# Substitutions in a minibinder against a PTS system IIA component

The target is a PTS system IIA component from Leptospiraceae.

Target sequence: MNQLLEILDPKNIIFDFKASTKEDAIRKMISHMVATQTLDAVHEEETVSSLMNREKSMSTGIGSGVAIPHCSVHYVNELKCAMAISPNGIDFDALDHGLVQIFIMLIVPKNKFQDHIKTLALIAKTLNIPEEREKLIKAKNFEEIQKAFLSKS

Starting binder sequence: SLMKDLIIVLGRFAIHIEFVLRGNGLEGKLDEIFSIFKKEAKRIQNDPNYSVKDLRDFTKYIVDKLIKEHPELKDALDEVYDIVMGLLDDVEN

Predicted starting complex, target first:
């Protein structure tokens, strides 16, 4: 069972994602989650600030075109997830100094990080496979995203 | 490439450790831990002979260090260790 697909609402997948800076990327993804009513608009600026503060500690651009921006907040009661795909890549200050093409953003309820370790492990397994990263980068719709996560076995 | 694969594993390892520490009220440890991870990322990038074994050794070092400092986290940290070793097995295969 693919637990990422259970938490990833198709409306929170951004195809052909474009952004000029790390902060612009984070802000655009949060603005999208507000537009889909996944995140309340009153929390938009606080959530952007929380993500930017986390990025200052150690970039979540973990290499090979992947970033996993995340923060904990007190105003959600369940994990919120967004995905963005930027085929041309965005400068996200990645650890390998490469551009980032796949963003998986996690807004975690405060004190619930332990509950989501398995979800993180599944994301890590899928994104560790070069062919699966390529499938995600080329995906044009939700069905193609599903195929990438289901085909790894 | 091996360097790219090892960087993604290191980054995944760092985030898994972060989730354990934050889930147990140990956010105050993160600055130190991330500093150690950043140094290892530089080693991967700057040492052309850096190997999967080196990252296995680093993983063991971090997990053993944290278990020694926080024995109550042993089960959670052993789980992270198994996850990271699985990722490294995938890199070698």
């Amino acid at each position: 069972m693919n637990q990422l697909l259970e938490i990833l609402d198709p409306k929170n997948i951004i195809f052909d994602f474009k952004a000029s800076t790390k902060e612009d990327a984070i802000r655009k993804m949060i603005s999208h989650m507000v537009a889909t009513q996944t995140l309340d608009a009153v929390h938009e600026e606080e959530t952007v600030s929380s993500l930017m503060n986390r990025e200052k500690s150690m970039s979540t651009g973990i290499g090979s075109g992947v970033a996993i921006p995340h923060c904990s907040v007190h105003y959600v009661n369940e994990l919120k997830c967004a995905m963005a795909i930027s085929p041309n890549g965005i400068d996200f200050d990645a650890l390998d100094h490469g551009l980032v093409q796949i963003f998986i953003m996690l807004i975690v309820p405060k004190n619930k990080f332990q509950d989501h370790i398995k979800t993180l492990a599944l994301i890590a397994k899928t994104l560790n496979i070069p062919e699966e990263r390529e499938k995600l980068i080329k995906a044009k719709n939700f069905e193609e995203i599903q195929k990438a996560f289901l085909s790894k076995s | 490439s091996l360097m790219k694969d090892l960087i993604i594993v290191l980054g995944r390892f760092a985030i898994h450790i972060e989730f354990v520490l934050r889930g147990n009220g140990l956010e105050g440890k993160l600055d130190e831990i991330f500093s150690i991870f950043k140094k290892e990322a530089k080693r991967i990038q700057n040492d052309p002979n850096y190997s999967v074994k080196d990252l296995r050794d680093f993983t063991k070092y971090i997990v053993d260090k944290l278990i020694k400092e926080h024995p109550e986290l042993k089960d959670a940290l052993d789980e992270v260790y198994d996850i990271v070793m699985g990722l490294l097995d995938d890199v070698e295969n």

All structures and outcomes here are computed predictions, untested by experiment.

1. The first design combines D5→Q, I7→K and E18→Q in the binder's first helix. D5 has no steady partner, I7 rests on target L95 and D96, and E18 forms a salt bridge with target R54 and a hydrogen bond with H70. Predicted recognition of the target is far poorer, so the starting binder stays. The variant cannot be placed reliably, leaving no contacts to interpret. Losing the charge at 18 or adding one at 7 could be responsible.

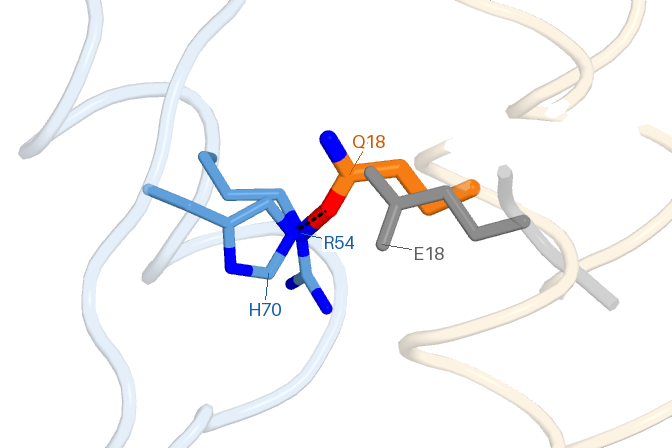
E18→Q beside target R54 and H70, with the old side chain gray, the new one orange and target residues blue. Dashes in these pictures mark polar contacts in a single prediction; a bond that most other predictions lack is treated as absent in the text.

2. Next come R12→E, A14→V and F19→Q. R12 lies against target I62 and A124, A14 against M58, and F19 among H70, F113, I117 and L120. With these substitutions the binder is predicted to grip worse, and none is kept. V14 still meets target M58, but E12 loses I62 and Q19 loses H70. Polar groups probably suit these largely nonpolar surfaces poorly, though the effects cannot be separated.

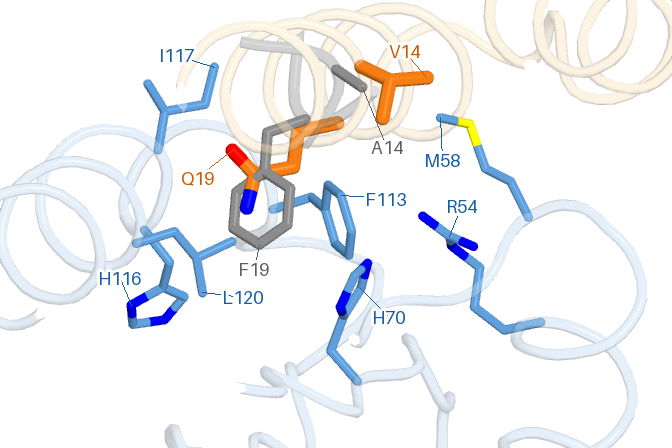
F19→Q and A14→V, with target residues including M58, H70, F113 and L120.

3. Q45→K replaces a second-helix glutamine that hydrogen-bonds to the backbone of target L95. The variant shows essentially unchanged predicted binding and is set aside. The lysine bonds to target H97 instead, apparently an even trade.

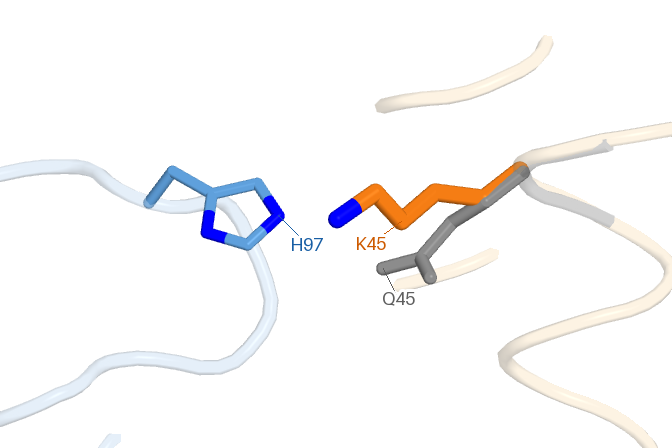
Q45→K near target H97, with the old binder laid onto the new pose.

4. Q45→K returns with N24→S and V91→T. Q45 bonds to the target's L95 backbone, N24 grazes target Q114, and V91 makes no lasting contact. Modelled recognition is about the same, and the starting binder remains the best design so far. S24 gains a hydrogen bond to target Q114, K45 this time keeps the backbone bond, and T91 finds no partner. The extra bond seems to be worth little.

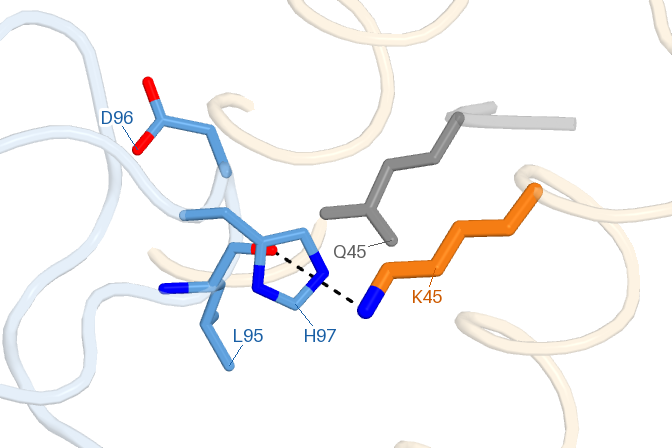
Q45→K with target L95, D96 and H97.

5. E18→D, F19→L and R22→H alter a cluster on the first helix. E18 holds target R54 and H70, F19 covers the patch around I117, and R22 leans on F113 near the like-charged R54. The computed grip is worse, and the set is dropped. D18 keeps its polar bonds but no longer packs against target R54, L19 loses I117, and H22 touches S72 and F113. Shorter side chains may fill this region less well, despite a new salt bridge from binder E27 to target K110.

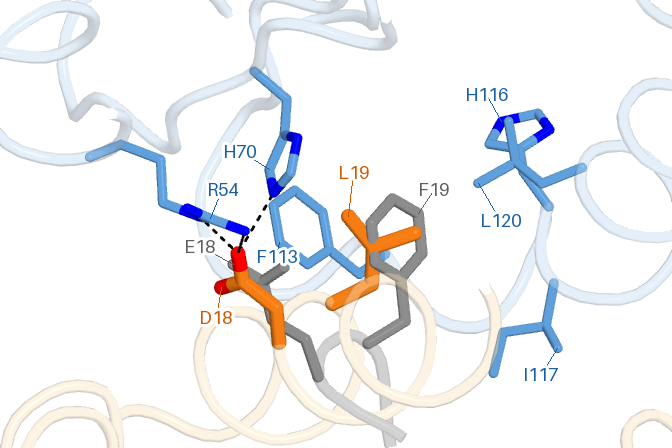
F19→L and E18→D, with target residues including R54, H70, F113 and I117.

6. This design carries H16→F, A41→L and Q45→E. H16 sits on target L120 and A121, A41 has no steady contact, and Q45 bonds to the target's L95 backbone. It shows improved predicted binding and becomes the best design so far. F16 covers the same nonpolar pair, L41 brushes target L95, and E45 hydrogen-bonds to H97. Binder R12 also gains a bond to the backbone of target I62. Phenylalanine is plausibly easier to bury than histidine, but no substitution can take sole credit.

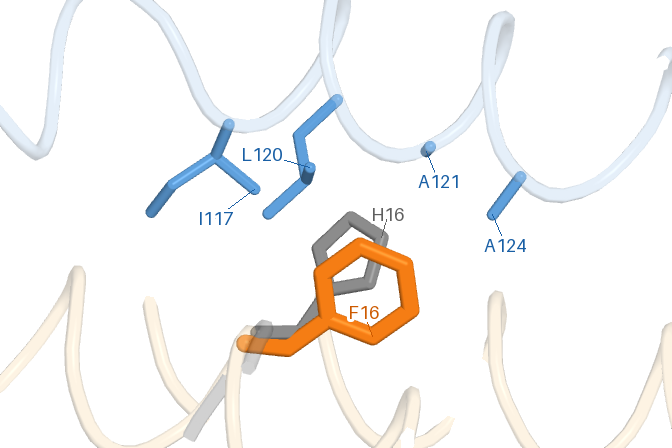
H16→F with target I117, L120, A121 and A124.

7. R22→I removes the arginine that touches target F113 and lies close to the positive R54. Recognition is predicted to be poorer, so R22 stays. Isoleucine still reaches F113, but binder I15 loses target T60 and L120. Any relief of charge repulsion seems to be outweighed by looser packing nearby.

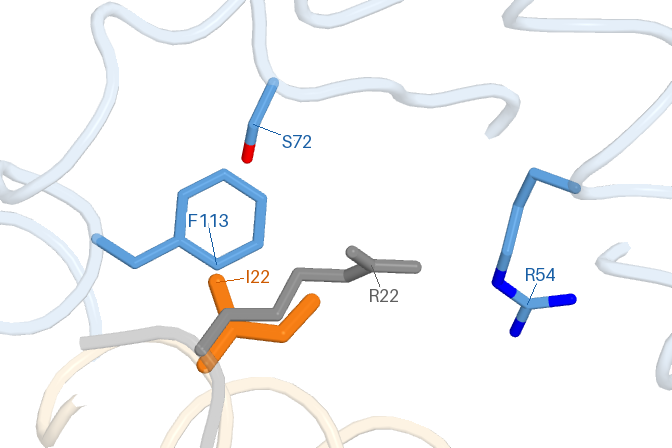
R22→I with target R54, S72 and F113.

8. I8→L changes a first-helix residue lying against target G63 and S64. With leucine the binder is expected to grip better, and the substitution is carried forward. L8 contacts target I62 and S64, binder K4 gains a salt bridge to target D96, and R12 swaps its bond to target I62 for bonds to N128 and the A124 backbone. Moving the branch point outward probably fits this target loop better.

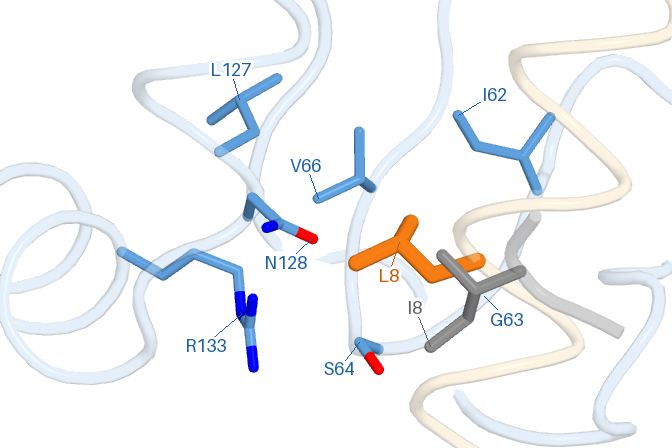
I8→L with target residues including I62, G63, S64 and V66.

9. F19→E is combined with F37→I and K38→T. F19 occupies the patch of target H70, F113, I117 and L120. On the second helix, F37 and K38 both touch target M58, and K38 bonds to the S57 backbone. The variant shows sharply reduced predicted binding and is discarded. E19 loses target H70 and I117, I37 keeps M58, and T38 gives up the backbone bond and only skims M58. A carboxylate in a hydrophobic patch is the likeliest cause, though it is not tested alone.

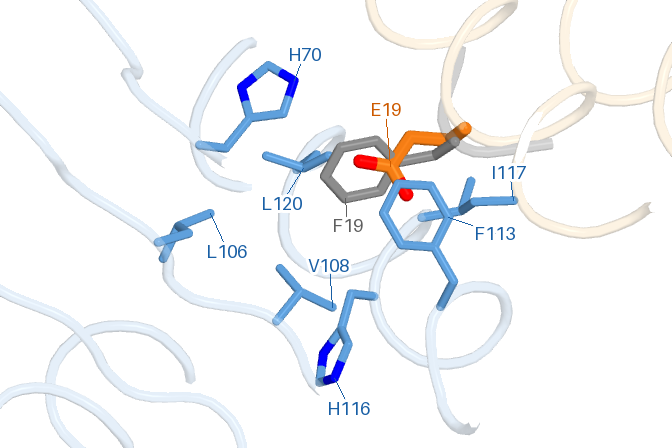
F19→E with target residues including H70, F113, I117 and L120.

10. Here the substitutions are I7→F, G11→I and L87→N. I7 contacts target L95 and D96, and G11 just reaches I62 and L95. L87, on the fourth helix, lies against target A124 and N128, its backbone bonding to the latter. Modelled recognition is poorer, and none is retained. I11 packs more fully, but F7 loses target D96 and N87 has no steady contact. The binder's K4 salt bridge and L8 loop contacts also go, suggesting that added bulk displaces this end of the first helix.

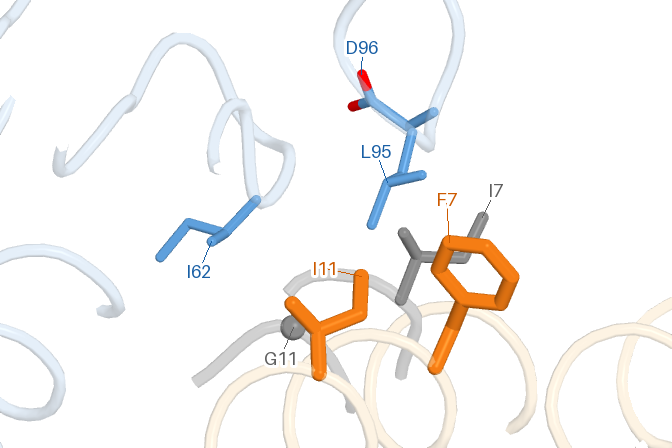
I7→F and G11→I with target I62, L95 and D96.

11. E18→D, now alone, shortens the acid that engages target R54 and H70. The predicted grip is worse, so glutamate stays. Aspartate preserves the salt bridge and hydrogen bond but stops packing against H70. Binder K4, F16 and F19 lose target D96, A124 and I117, respectively. Reach appears to matter here, perhaps because the helix must shift to satisfy a shorter acid.

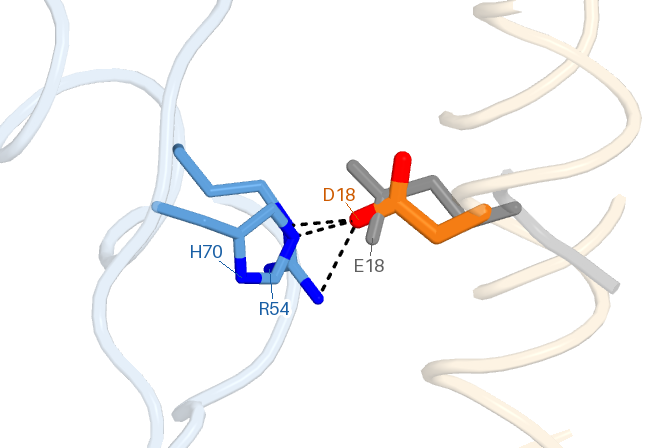
E18→D with target R54 and H70.

12. L8→I and F16→H restore two starting residues, alongside F37→I. L8 touches target I62 and S64, F16 spans I117, L120, A121 and A124, and F37 meets M58. The variant shows reduced computed binding and is not adopted. I8 reaches only target G63, H16 only L120 and A121, and I37 still meets M58. The binder's K4 salt bridge disappears. This fits the earlier preference for leucine at 8, though the other substitutions may contribute.

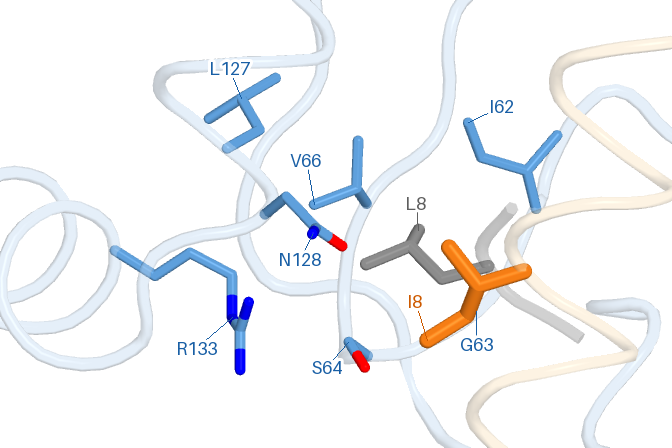
L8→I with target residues including I62, G63 and S64.

13. K60→E reverses a charge on the binder's third helix, at a position with no stable target contact. Predicted recognition is intact but no better, and K60 stays. The glutamate also finds no partner, which presumably explains the indifference.

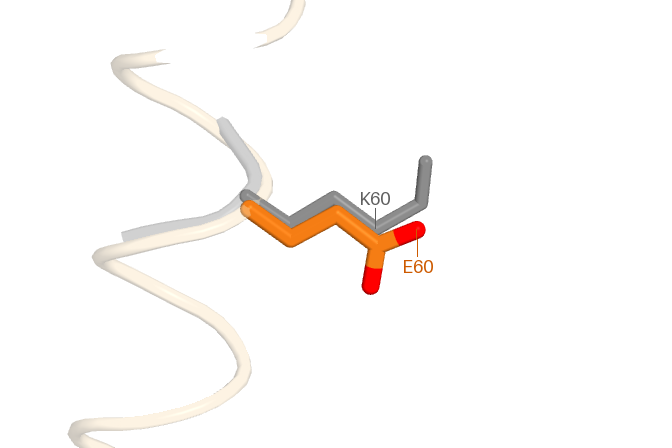
K60→E, with no target residue close enough to draw.

14. F16→L, K38→T and E45→L come together. F16 covers the target helix from I117 to A124, K38 engages target S57 and M58, and E45 bonds to H97. The binder is modelled to grip about the same, leaving the best design so far unchanged. L16 retains only target L120, while T38 and L45 lose their hydrogen bonds and make glancing contacts. The thinner contacts do not explain the outcome, but they suggest that those bonds are dispensable.

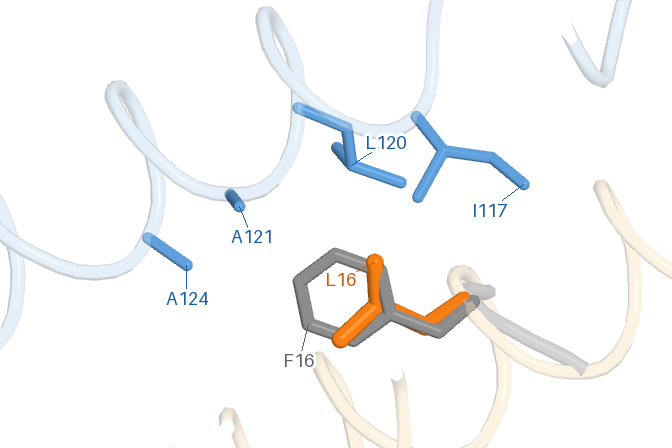
F16→L with target I117, L120, A121 and A124.

15. A76→S adds a hydroxyl to a fourth-helix residue that lightly touches target Q114. The variant shows little change in predicted binding and is not kept. The serine hydrogen-bonds to Q114, as binder S24 did in design 4. Such a bond probably just replaces one to water.

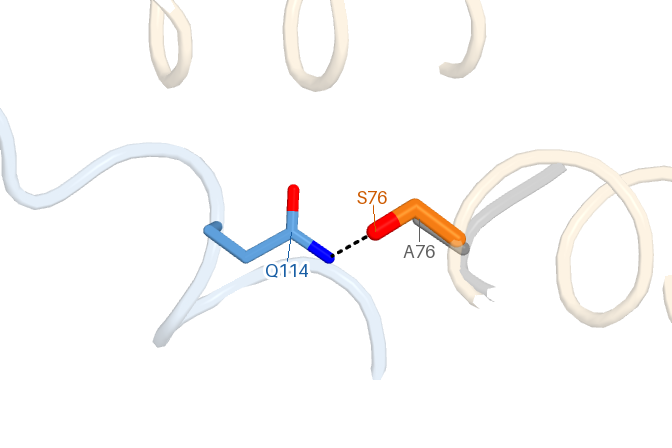
A76→S with target Q114.

16. R12→F replaces an arginine that lies along target I62, A124 and N128, hydrogen-bonding to N128 and the A124 backbone. Predicted recognition is better, and the substitution is kept. The ring gives up both bonds and settles among target I62, I68, L120, I123, A124 and L127. Binder I15 gains target I62 and I68, and the K4 backbone bonds to target S64. Filling this hydrophobic pocket apparently repays more than the polar contacts did.

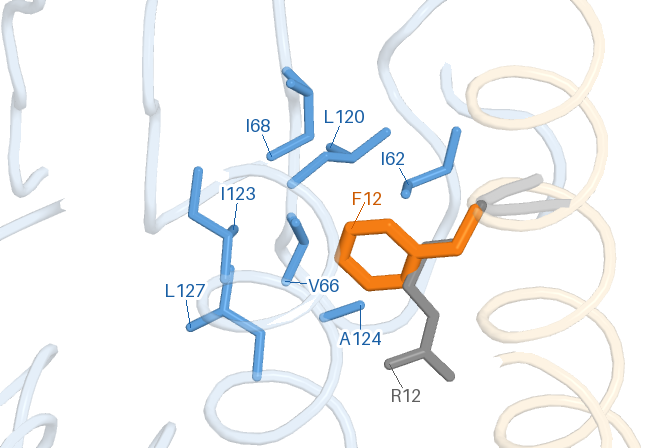
R12→F with target residues including I62, I68, L120, I123 and L127.

Design 16 is the best overall, carrying I8→L, R12→F, H16→F, A41→L and Q45→E. Its predicted binding is far better than the starting binder's, and its interface is modelled with confidence.

Final binder sequence: SLMKDLILVLGFFAIFIEFVLRGNGLEGKLDEIFSIFKKELKRIENDPNYSVKDLRDFTKYIVDKLIKEHPELKDALDEVYDIVMGLLDDVEN

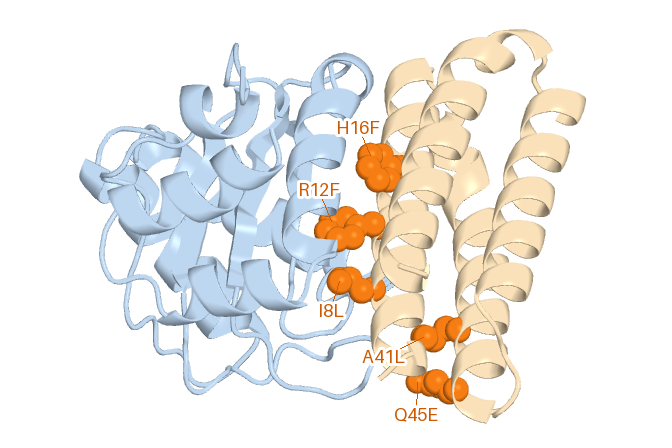
The final complex, with the target pale blue, the binder pale orange and side chains that differ from the start as orange spheres.

Against this target, the predictions favor a hydrophobic face on the binder's first helix. Single substitutions support phenylalanine at 12, in the pocket around target I68 and I123, and leucine at 8, against the I62 loop. Binder I15, F16 and F19 extend that face around target L120, although leucine at 16 is tolerated in one combination. Beside them, glutamate at 18 is preferred to aspartate for reaching target R54 and H70, and arginine at 22 to isoleucine. Binder F34 and F37 cover target M58, I7 and L41 meet L95, and L87 lies against A124 and N128, though their individual contributions are untested.

The predictions argue against shortening E18 and, less directly because the substitutions came in groups, against neutralizing it, putting a polar or charged residue at 19, or crowding positions 7 and 11. Adding or exchanging hydrogen bonds at binder positions 24, 45 and 76 brings little expected gain.